# A helical minibinder against a sigma factor-like protein from Plesiomonas

A proline, with its rigid nonpolar ring, sits among the leucines of an exposed helical surface on a sigma factor-like helix-turn-helix DNA-binding protein from Plesiomonas. This protein is the target of a 92-residue minibinder, and the sequence used here may represent just one of its domains.

Target sequence: MCDHSLISVFHKCFPALTENQAKCAYLYAKGLSSAQIAKIIGTSRQNIDKHLHASAKKMSTSLSNLRLSVPLDITLFMLQRLDKT

Starting binder sequence: SELERHIEKFIRAAQIFLRRLIKDNPDDPEIVRILKKIQRVVKKLPNPSEEKFEELIKLLKEILKEVKNPRVKEAFEWMLEVAKLFKERLAQ

Structure prediction before any mutation:
Amino acid sequence: MCDHSLISVFHKCFPALTENQAKCAYLYAKGLSSAQIAKIIGTSRQNIDKHLHASAKKMSTSLSNLRLSVPLDITLFMLQRLDKT
Amino acid sequence: SELERHIEKFIRAAQIFLRRLIKDNPDDPEIVRILKKIQRVVKKLPNPSEEKFEELIKLLKEILKEVKNPRVKEAFEWMLEVAKLFKERLAQ
């Protein structure tokens, strides 16, 4: 799936994130709420909030800036990868 | 500010990408013309404004209609999303 590939791309930018943290941060940046992410993953909203907080901390940013930081980093990775053969 | 640093990262990556794309794709003058317009707007972004990002958004929508390579198209789609976020943040 395209989303699995993009989550993997984002995770490479921040390897200190766990797999669940990267997935949560990616979905949050796509505009999903913690409740929506919780339904997709099959866990509590509180657990998703914990993952998002940990992600923001590891990325040295705020939760509100996460919605900008994640798509920016994916964009930077995409642009740099296309620059190479 | 953090926003300004993010914009600077975006500018650097976009300039490299656009320069490479123009150099590697001289065969389509319509695409090259739009890319050069995008390049001109990107050069103005060190002094950012809502209006400049609105102009960039319009050009990104235009180039998305012309690009057929799916990897290049996806890159422009992400640039478009980020440009909208920058515009929104500058409006606050």

All structures and outcomes described here are predictions from a model, and none has been checked by experiment.

The proline, target P71, belongs to a hydrophobic strip running from L68 to L82, flanked by T61 and N65 at one end and by R81 and D83 at the other. Helices 1 and 4 of the binder lie against this strip. Each design is made from, and compared with, the best sequence so far, called the template. Initially this is the starting binder.

## The hydrophobic strip and its borders

The first design combines R20→S in helix 1 with V82→L and F86→R in helix 4, and computed binding goes down. In the template, binder R20 forms a salt bridge with target D83, V82 rests against target P71 and L72, and F86 covers target L68. The variant has no reliably predicted position on the target, so its contacts are unknown. Losing a charge pair, crowding the proline and placing a charge beside a leucine are all plausible costs, but they cannot be separated.

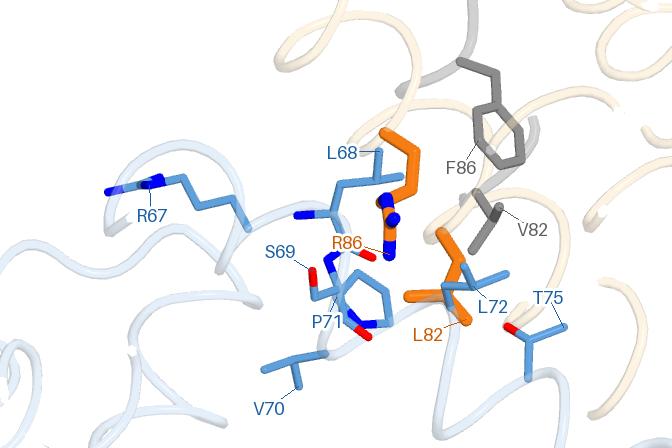
V82→L and F86→R overlaid on the template's pose near target L68, P71 and L72, with old side chains in gray, new ones in orange and target residues in blue. Only one of the repeated predictions is pictured each time, with dashes for its possible hydrogen bonds; some don't hold up in repeat predictions, and the text doesn't count them.

Computed binding also falls with R89→M, a single replacement in helix 4. The arginine donates a hydrogen bond to target N65, which methionine's side chain cannot do despite its length. No dependable complex emerges, so the importance of that bond remains an inference.

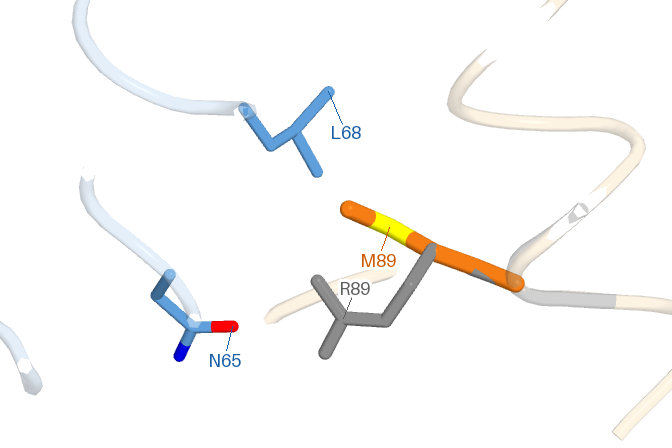
R89→M superimposed on the template's pose beside target N65 and L68.

Together, F10→Y, R71→Y and L85→W lower computed binding. Binder F10 only grazes target L72 and L76 from helix 1, while in helix 4 R71 leans on target L82 and L85 fits against target L68 and P71. The added hydroxyls or the bulk of tryptophan may suit these nonpolar surfaces poorly, but the variant's placement is too uncertain to tell.

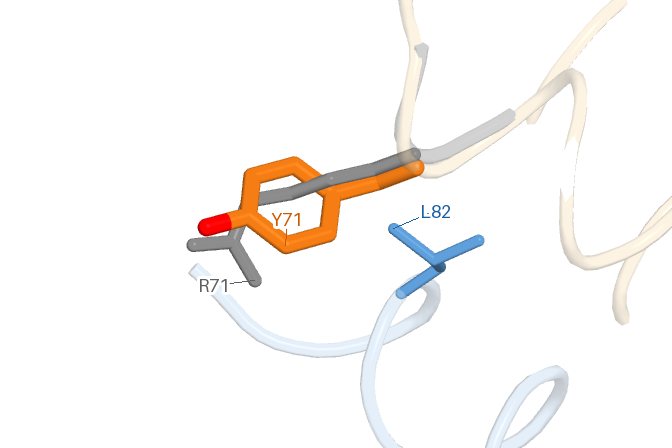
R71→Y next to target L82, with the variant laid over the template's pose.

With K9→E, A13→W and E74→F, computed binding goes down. The original binder residues contact target L76, L79 and M78, respectively. This design reverses a charge and greatly enlarges a small side chain in helix 1, while removing an acid from helix 4. Its binding geometry is unresolved, and no one replacement can be blamed.

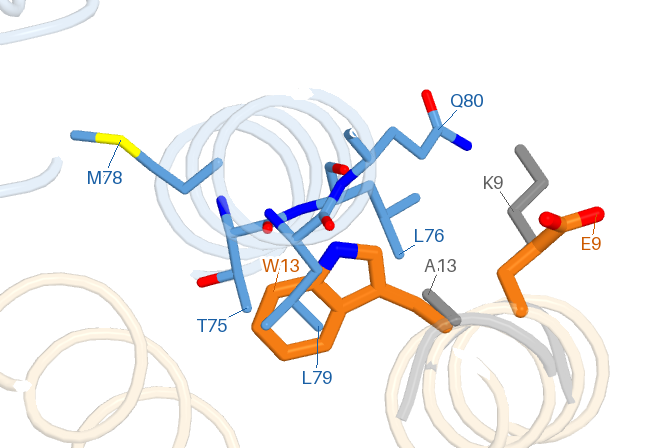
A13→W and K9→E mapped onto the template's pose near target L76, L79 and Q80.

E74→V alone reduces computed binding. Although charged at its tip, binder E74 lies against the nonpolar target M78. Valine is more hydrophobic, but it is also shorter and less favorable in a helix. In the absence of a trustworthy complex, one reading is that this position benefits from glutamate's reach or charge.

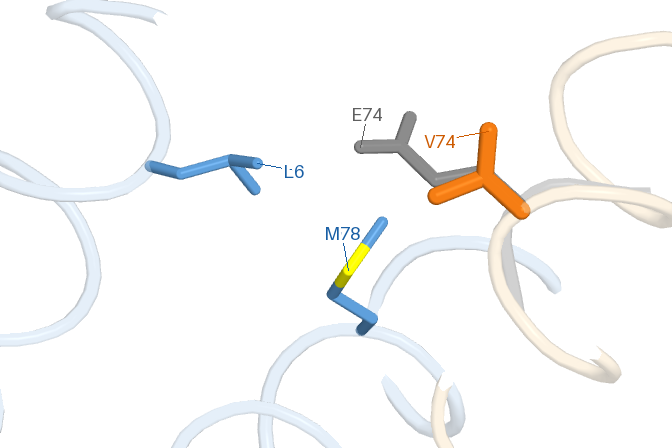
E74→V beside target L6 and M78.

## The polar ends of the site

Near the start of helix 1, E2→N brings computed binding down. Binder E2 hydrogen-bonds to target T61 and N65. Asparagine can also form hydrogen bonds, but it is neutral and one carbon shorter, so it may engage these partners less well. The prediction is too uncertain to show where it lies.

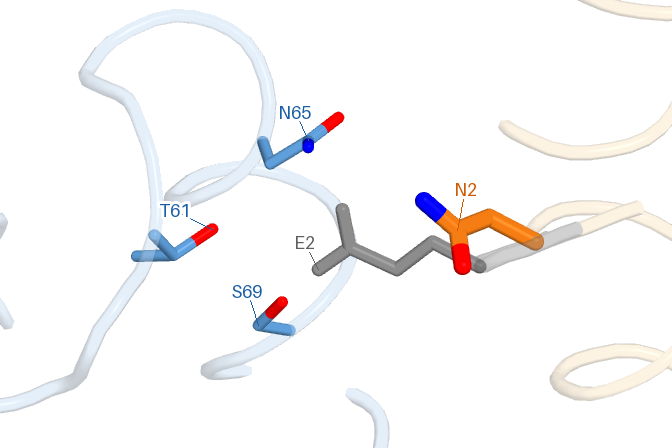
E2→N with target T61, N65 and S69.

R71→N leaves computed binding about the same. The arginine in helix 4 rests on target L82, whereas asparagine hardly reaches it; elsewhere, binder R89 gains a hydrogen bond to the backbone of target S64. Either the lost packing matters little or the new bond offsets it. The template keeps R71.

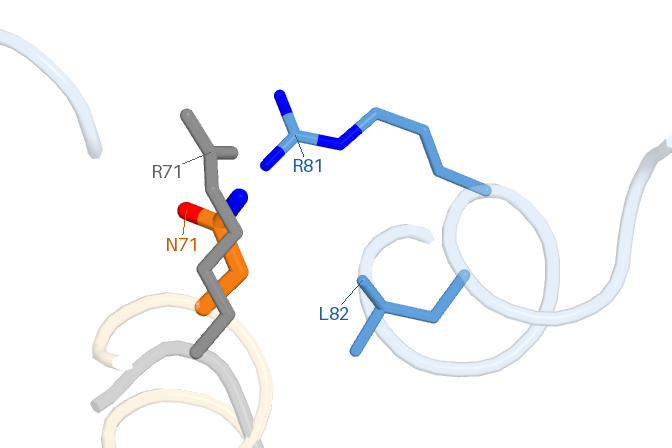
R71→N near target R81 and L82.

The combination of F10→Y, R20→H and R89→A sends computed binding down. It adds a hydroxyl near target L72 and L76 and removes the arginines that pair with target D83 and N65. Histidine is shorter than arginine and mostly neutral, and alanine's side chain cannot hydrogen-bond. Weaker anchoring at both ends is a reasonable explanation, though no reliable structure supports it.

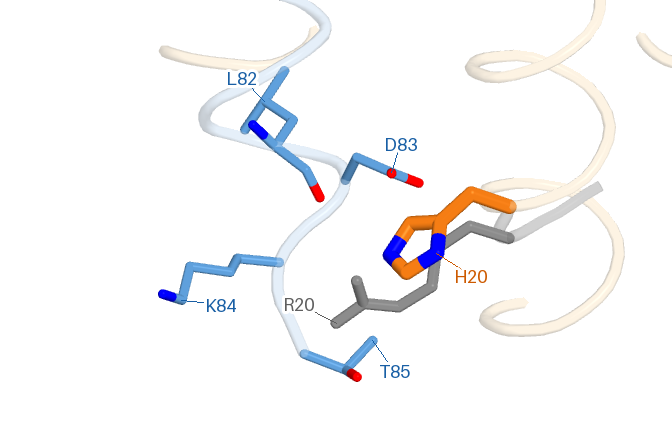
R20→H facing target L82, D83, K84 and T85.

## The leucine surfaces

Computed binding drops when A75→F is made in helix 4. Binder A75 only skims target L79 and L82, which might suggest room for a larger hydrophobic group. The phenylalanine variant cannot be placed with confidence, however, and its ring may need more space than the gap offers.

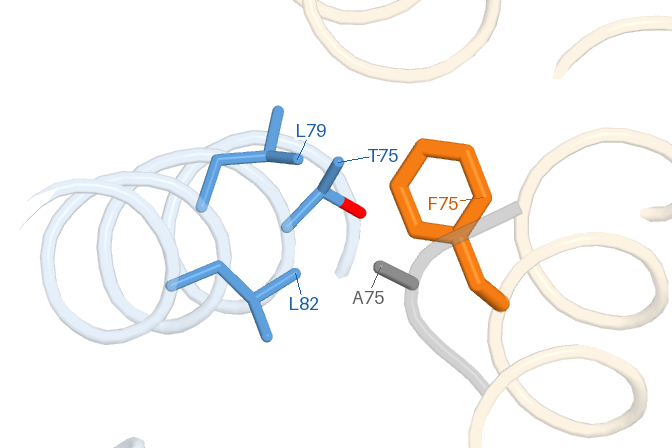
A75→F among target T75, L79 and L82.

In helix 1, H6→V lowers computed binding. The histidine lies against target L68 and L72, while the valine variant has no well-defined bound arrangement. Valine's chemistry suits leucines, but its short, branched side chain may fail to span the distance to them. The starting binder remains the template.

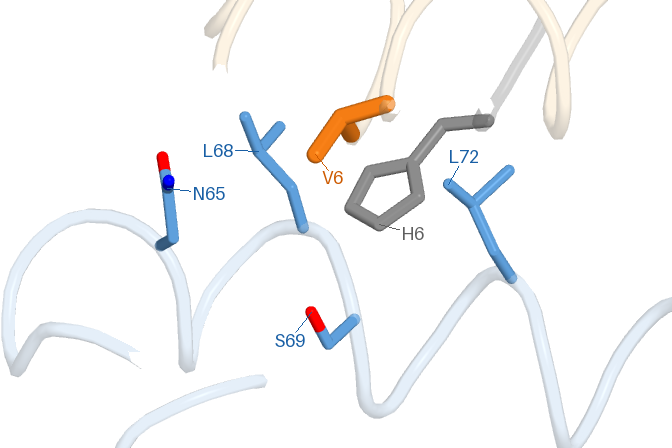
H6→V opposite target N65, L68, S69 and L72.

The next design carries H6→Y, A14→S and D24→K, all in helix 1, and computed binding goes up. Binder Y6 retains the histidine's contacts with target L68 and L72 and extends to S69. Binder S14, like the alanine before it, scarcely meets target L79. Binder K24 donates a hydrogen bond to the backbone of target T85, where aspartate has no persistent contact.

Helix 4 also gains interactions: binder E74 forms a salt bridge with target R81, and A75 settles against target M78. The longer reach at positions 6 and 24 may explain the gain, although neither is tested alone here. All three replacements enter the template.

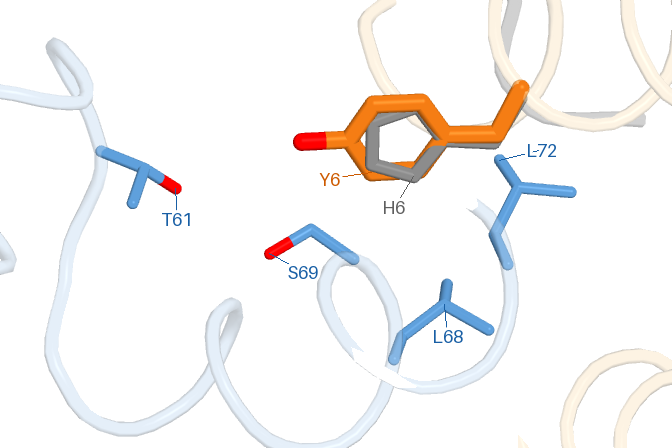
H6→Y with target T61, L68, S69 and L72.

Y6→M then raises computed binding by a large margin. Methionine keeps the contacts with target L68, S69 and L72 and adds N65. Binder E2 now also packs against target N65, and E74 gains a hydrogen bond to the backbone of target M1, while R89 loses its packing against target L68. A long, flexible, nonpolar chain probably follows this surface better than a rigid ring or a short valine does. M6 is carried forward in the new template.

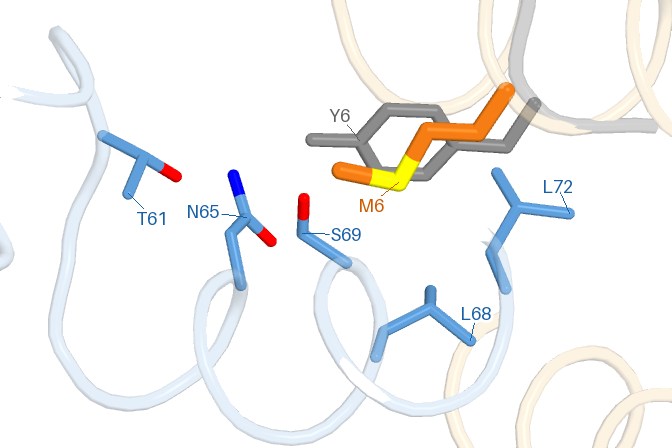
Y6→M alongside target N65, L68, S69 and L72.

## The center of the interface

With W78→G in helix 4, computed binding declines. The binder's tryptophan spreads across target L6, P71, I74, T75 and M78, whereas glycine preserves only the backbone hydrogen bond to T75. New packing of binder A13 on target L79 and binder E81 on target P71 evidently does not compensate, and E74 loses its bond to target M1. The likely cost is the loss of a broad nonpolar surface, perhaps compounded by glycine's tendency to loosen helices.

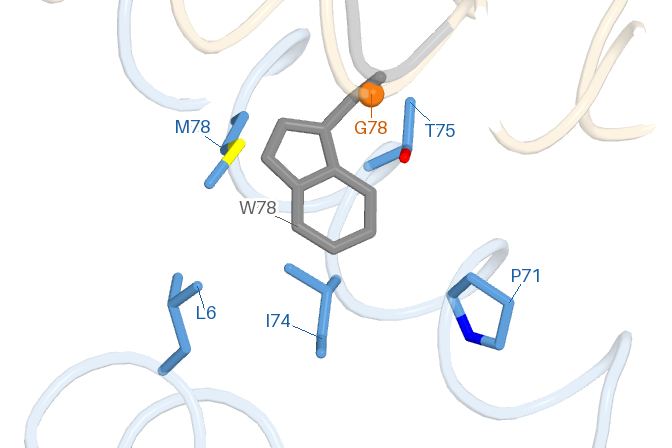
W78→G over target L6, P71, I74, T75 and M78.

Computed binding goes down for A13→K, I16→K and K43→R together. In this template, binder A13 lightly touches target L76 and L79, and lysine makes fuller contact with L76. Binder K16 just reaches target D83, where isoleucine has no lasting contact, and position 43 in helix 2 has no steady partner on the target with either side chain. The bond from binder E74 to target M1 disappears, but the contacts at the replaced positions do not explain the decline.

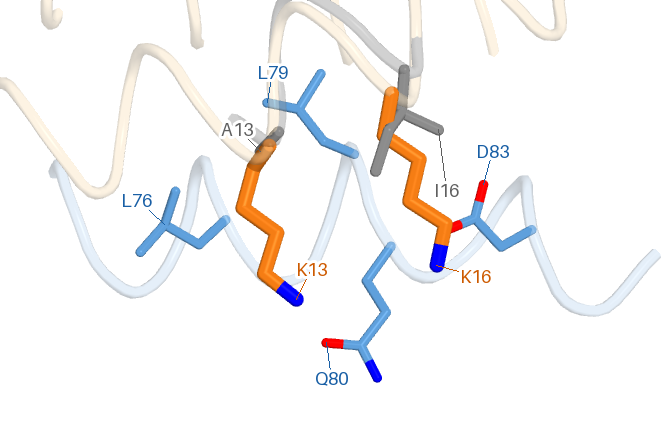
A13→K and I16→K near target L76, L79, Q80 and D83.

A design bearing F17→H, A75→F and M79→E shows a steep fall in computed binding. In the template, binder F17 covers target L79 and L82, A75 meets target M78, and M79 lies against target L79. No credible complex is predicted for the variant. Bringing a polar ring and an acid to this hydrophobic patch is probably costly, and A75→F is already unfavorable alone in the starting binder, but the share of each is unknown.

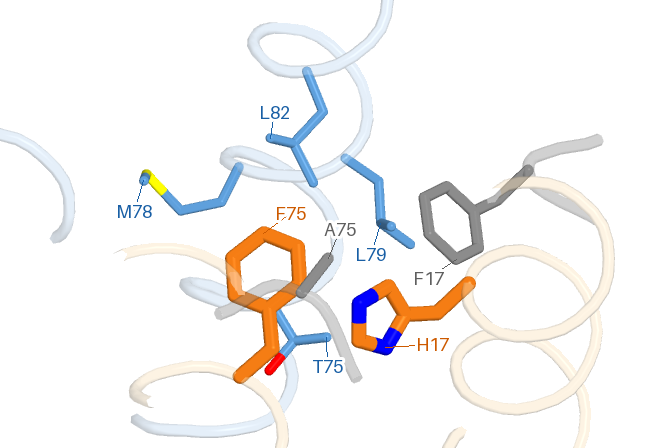
A75→F and F17→H with target T75, M78, L79 and L82.

M6→F, K9→R and W78→Q jointly take computed binding down. Binder F6 touches the same target residues as methionine, and R9 keeps the lysine's contact with target L76 while adding a salt bridge to D73. Binder Q78 still meets target I74, T75 and M78 and retains the backbone hydrogen bond, but gives up target L6 and P71.

Elsewhere, binder E81 pairs with target K30 and R89 regains target L68, while the contacts of binder R71, E74 and A75 with target R81, M1 and M78, respectively, are lost. Reduced coverage at position 78 would agree with the glycine result, although this design does not isolate it. New salt bridges do not guarantee a net gain.

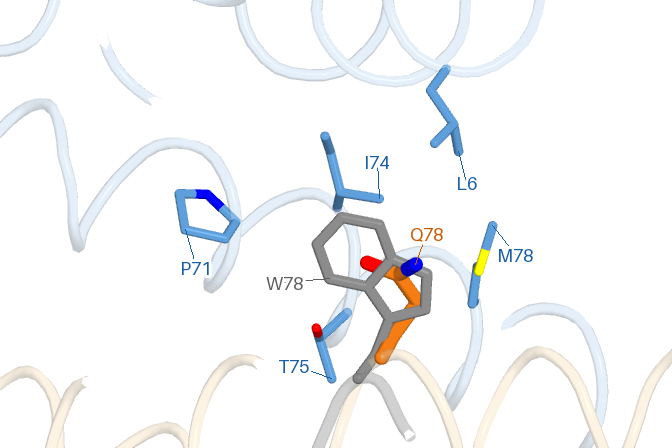
W78→Q against target L6, P71, I74, T75 and M78.

## The rim around the hydrophobic core

Computed binding goes down sharply with E2→K, L21→F and F86→L. Binder E2 both hydrogen-bonds to and packs against target T61 and N65, L21 has no regular target contact, and F86 rests on target L68. Lysine exchanges an acidic hydrogen-bond acceptor for a basic donor, and leucine offers less surface than phenylalanine. Either could matter, as could an effect of F21 on the binder's fold, but the variant's position on the target is undetermined.

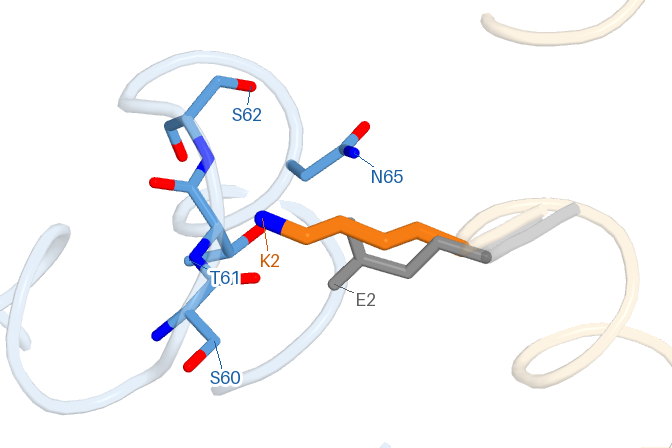
E2→K overlaid on the template's pose near target S60, T61, S62 and N65.

Made on its own, A13→K lowers computed binding. Lysine again lies against target L76, in place of alanine's glancing contacts with L76 and L79. The contacts give no clear reason for the loss, though holding a charged group beside these leucines may carry a desolvation cost. This replacement could therefore account for some of the earlier decline seen with I16→K and K43→R.

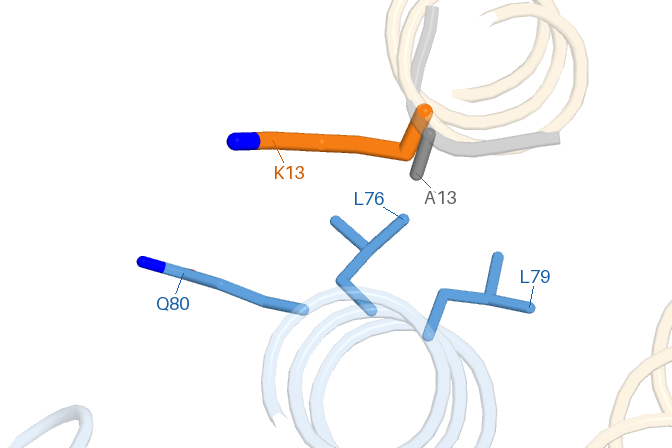
A13→K beside target L76, L79 and Q80.

E74→W produces a large drop in computed binding. The binder's glutamate hydrogen-bonds to the backbone of target M1, forms a salt bridge with R81 and lies against M78. Tryptophan keeps target M78 and adds L6, but forfeits both polar interactions. Binder A75 loses target M78, and binder R71 loses its contact with target R81, along with the close approach of their like charges. Binder K24 gains a hydrogen bond to the backbone of target D83. Taken with E74→V, the result suggests that the carboxylate is worth more here than added hydrophobic surface.

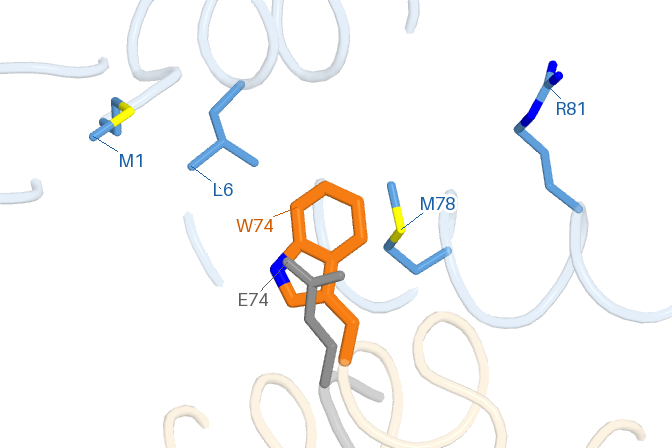
E74→W among target M1, L6, M78 and R81.

## The interface as a whole

The best design carries H6→M, A14→S and D24→K relative to the starting binder. Its computed binding is far higher, and its interface is predicted with confidence.

Final binder sequence: SELERMIEKFIRASQIFLRRLIKKNPDDPEIVRILKKIQRVVKKLPNPSEEKFEELIKLLKEILKEVKNPRVKEAFEWMLEVAKLFKERLAQ

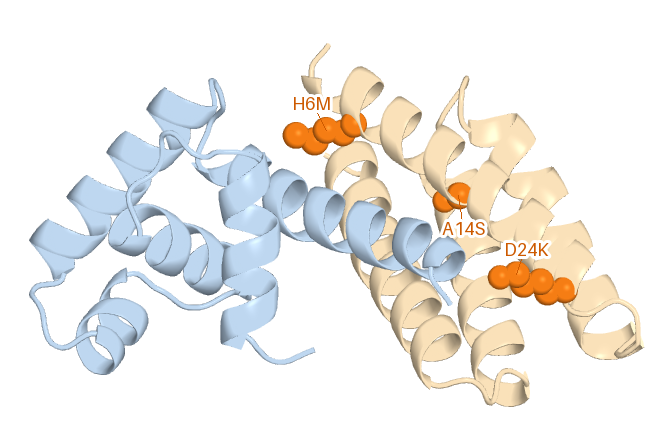
The final complex, with the target in pale blue, the binder in pale orange and the side chains that differ from the start as orange spheres.

The predictions favor a binder that covers the target's hydrophobic strip with nonpolar side chains of suitable shape. The clearest cases are a flexible methionine at binder position 6, reaching target N65, L68, S69 and L72, and a broad tryptophan at position 78, beside target P71. Binder F10, V82, L85 and F86 extend this cover over target L68, P71 and L72, while binder F17, V72, A75 and M79 cover target M78, L79 and L82. Most of these supporting positions are not tested individually.

At the edges, the predictions favor long polar side chains on the binder: glutamate at position 2 for target T61 and N65, arginine at 89 for target N65, and glutamate at 74 for target R81 and the M1 backbone. Binder R20 and K24 engage target D83 and T85, though the evidence for them comes only from combined replacements. Position 71 tolerates asparagine in the starting binder.

The changes to avoid, according to the same predictions, are shortening or neutralizing the polar anchors, trading binder E74 for a hydrophobic residue, and placing valine at position 6, glycine at 78, lysine at 13 or phenylalanine at 75. Added hydrophobicity appears to help only where the side chain fits the surface and displaces no useful polar interaction.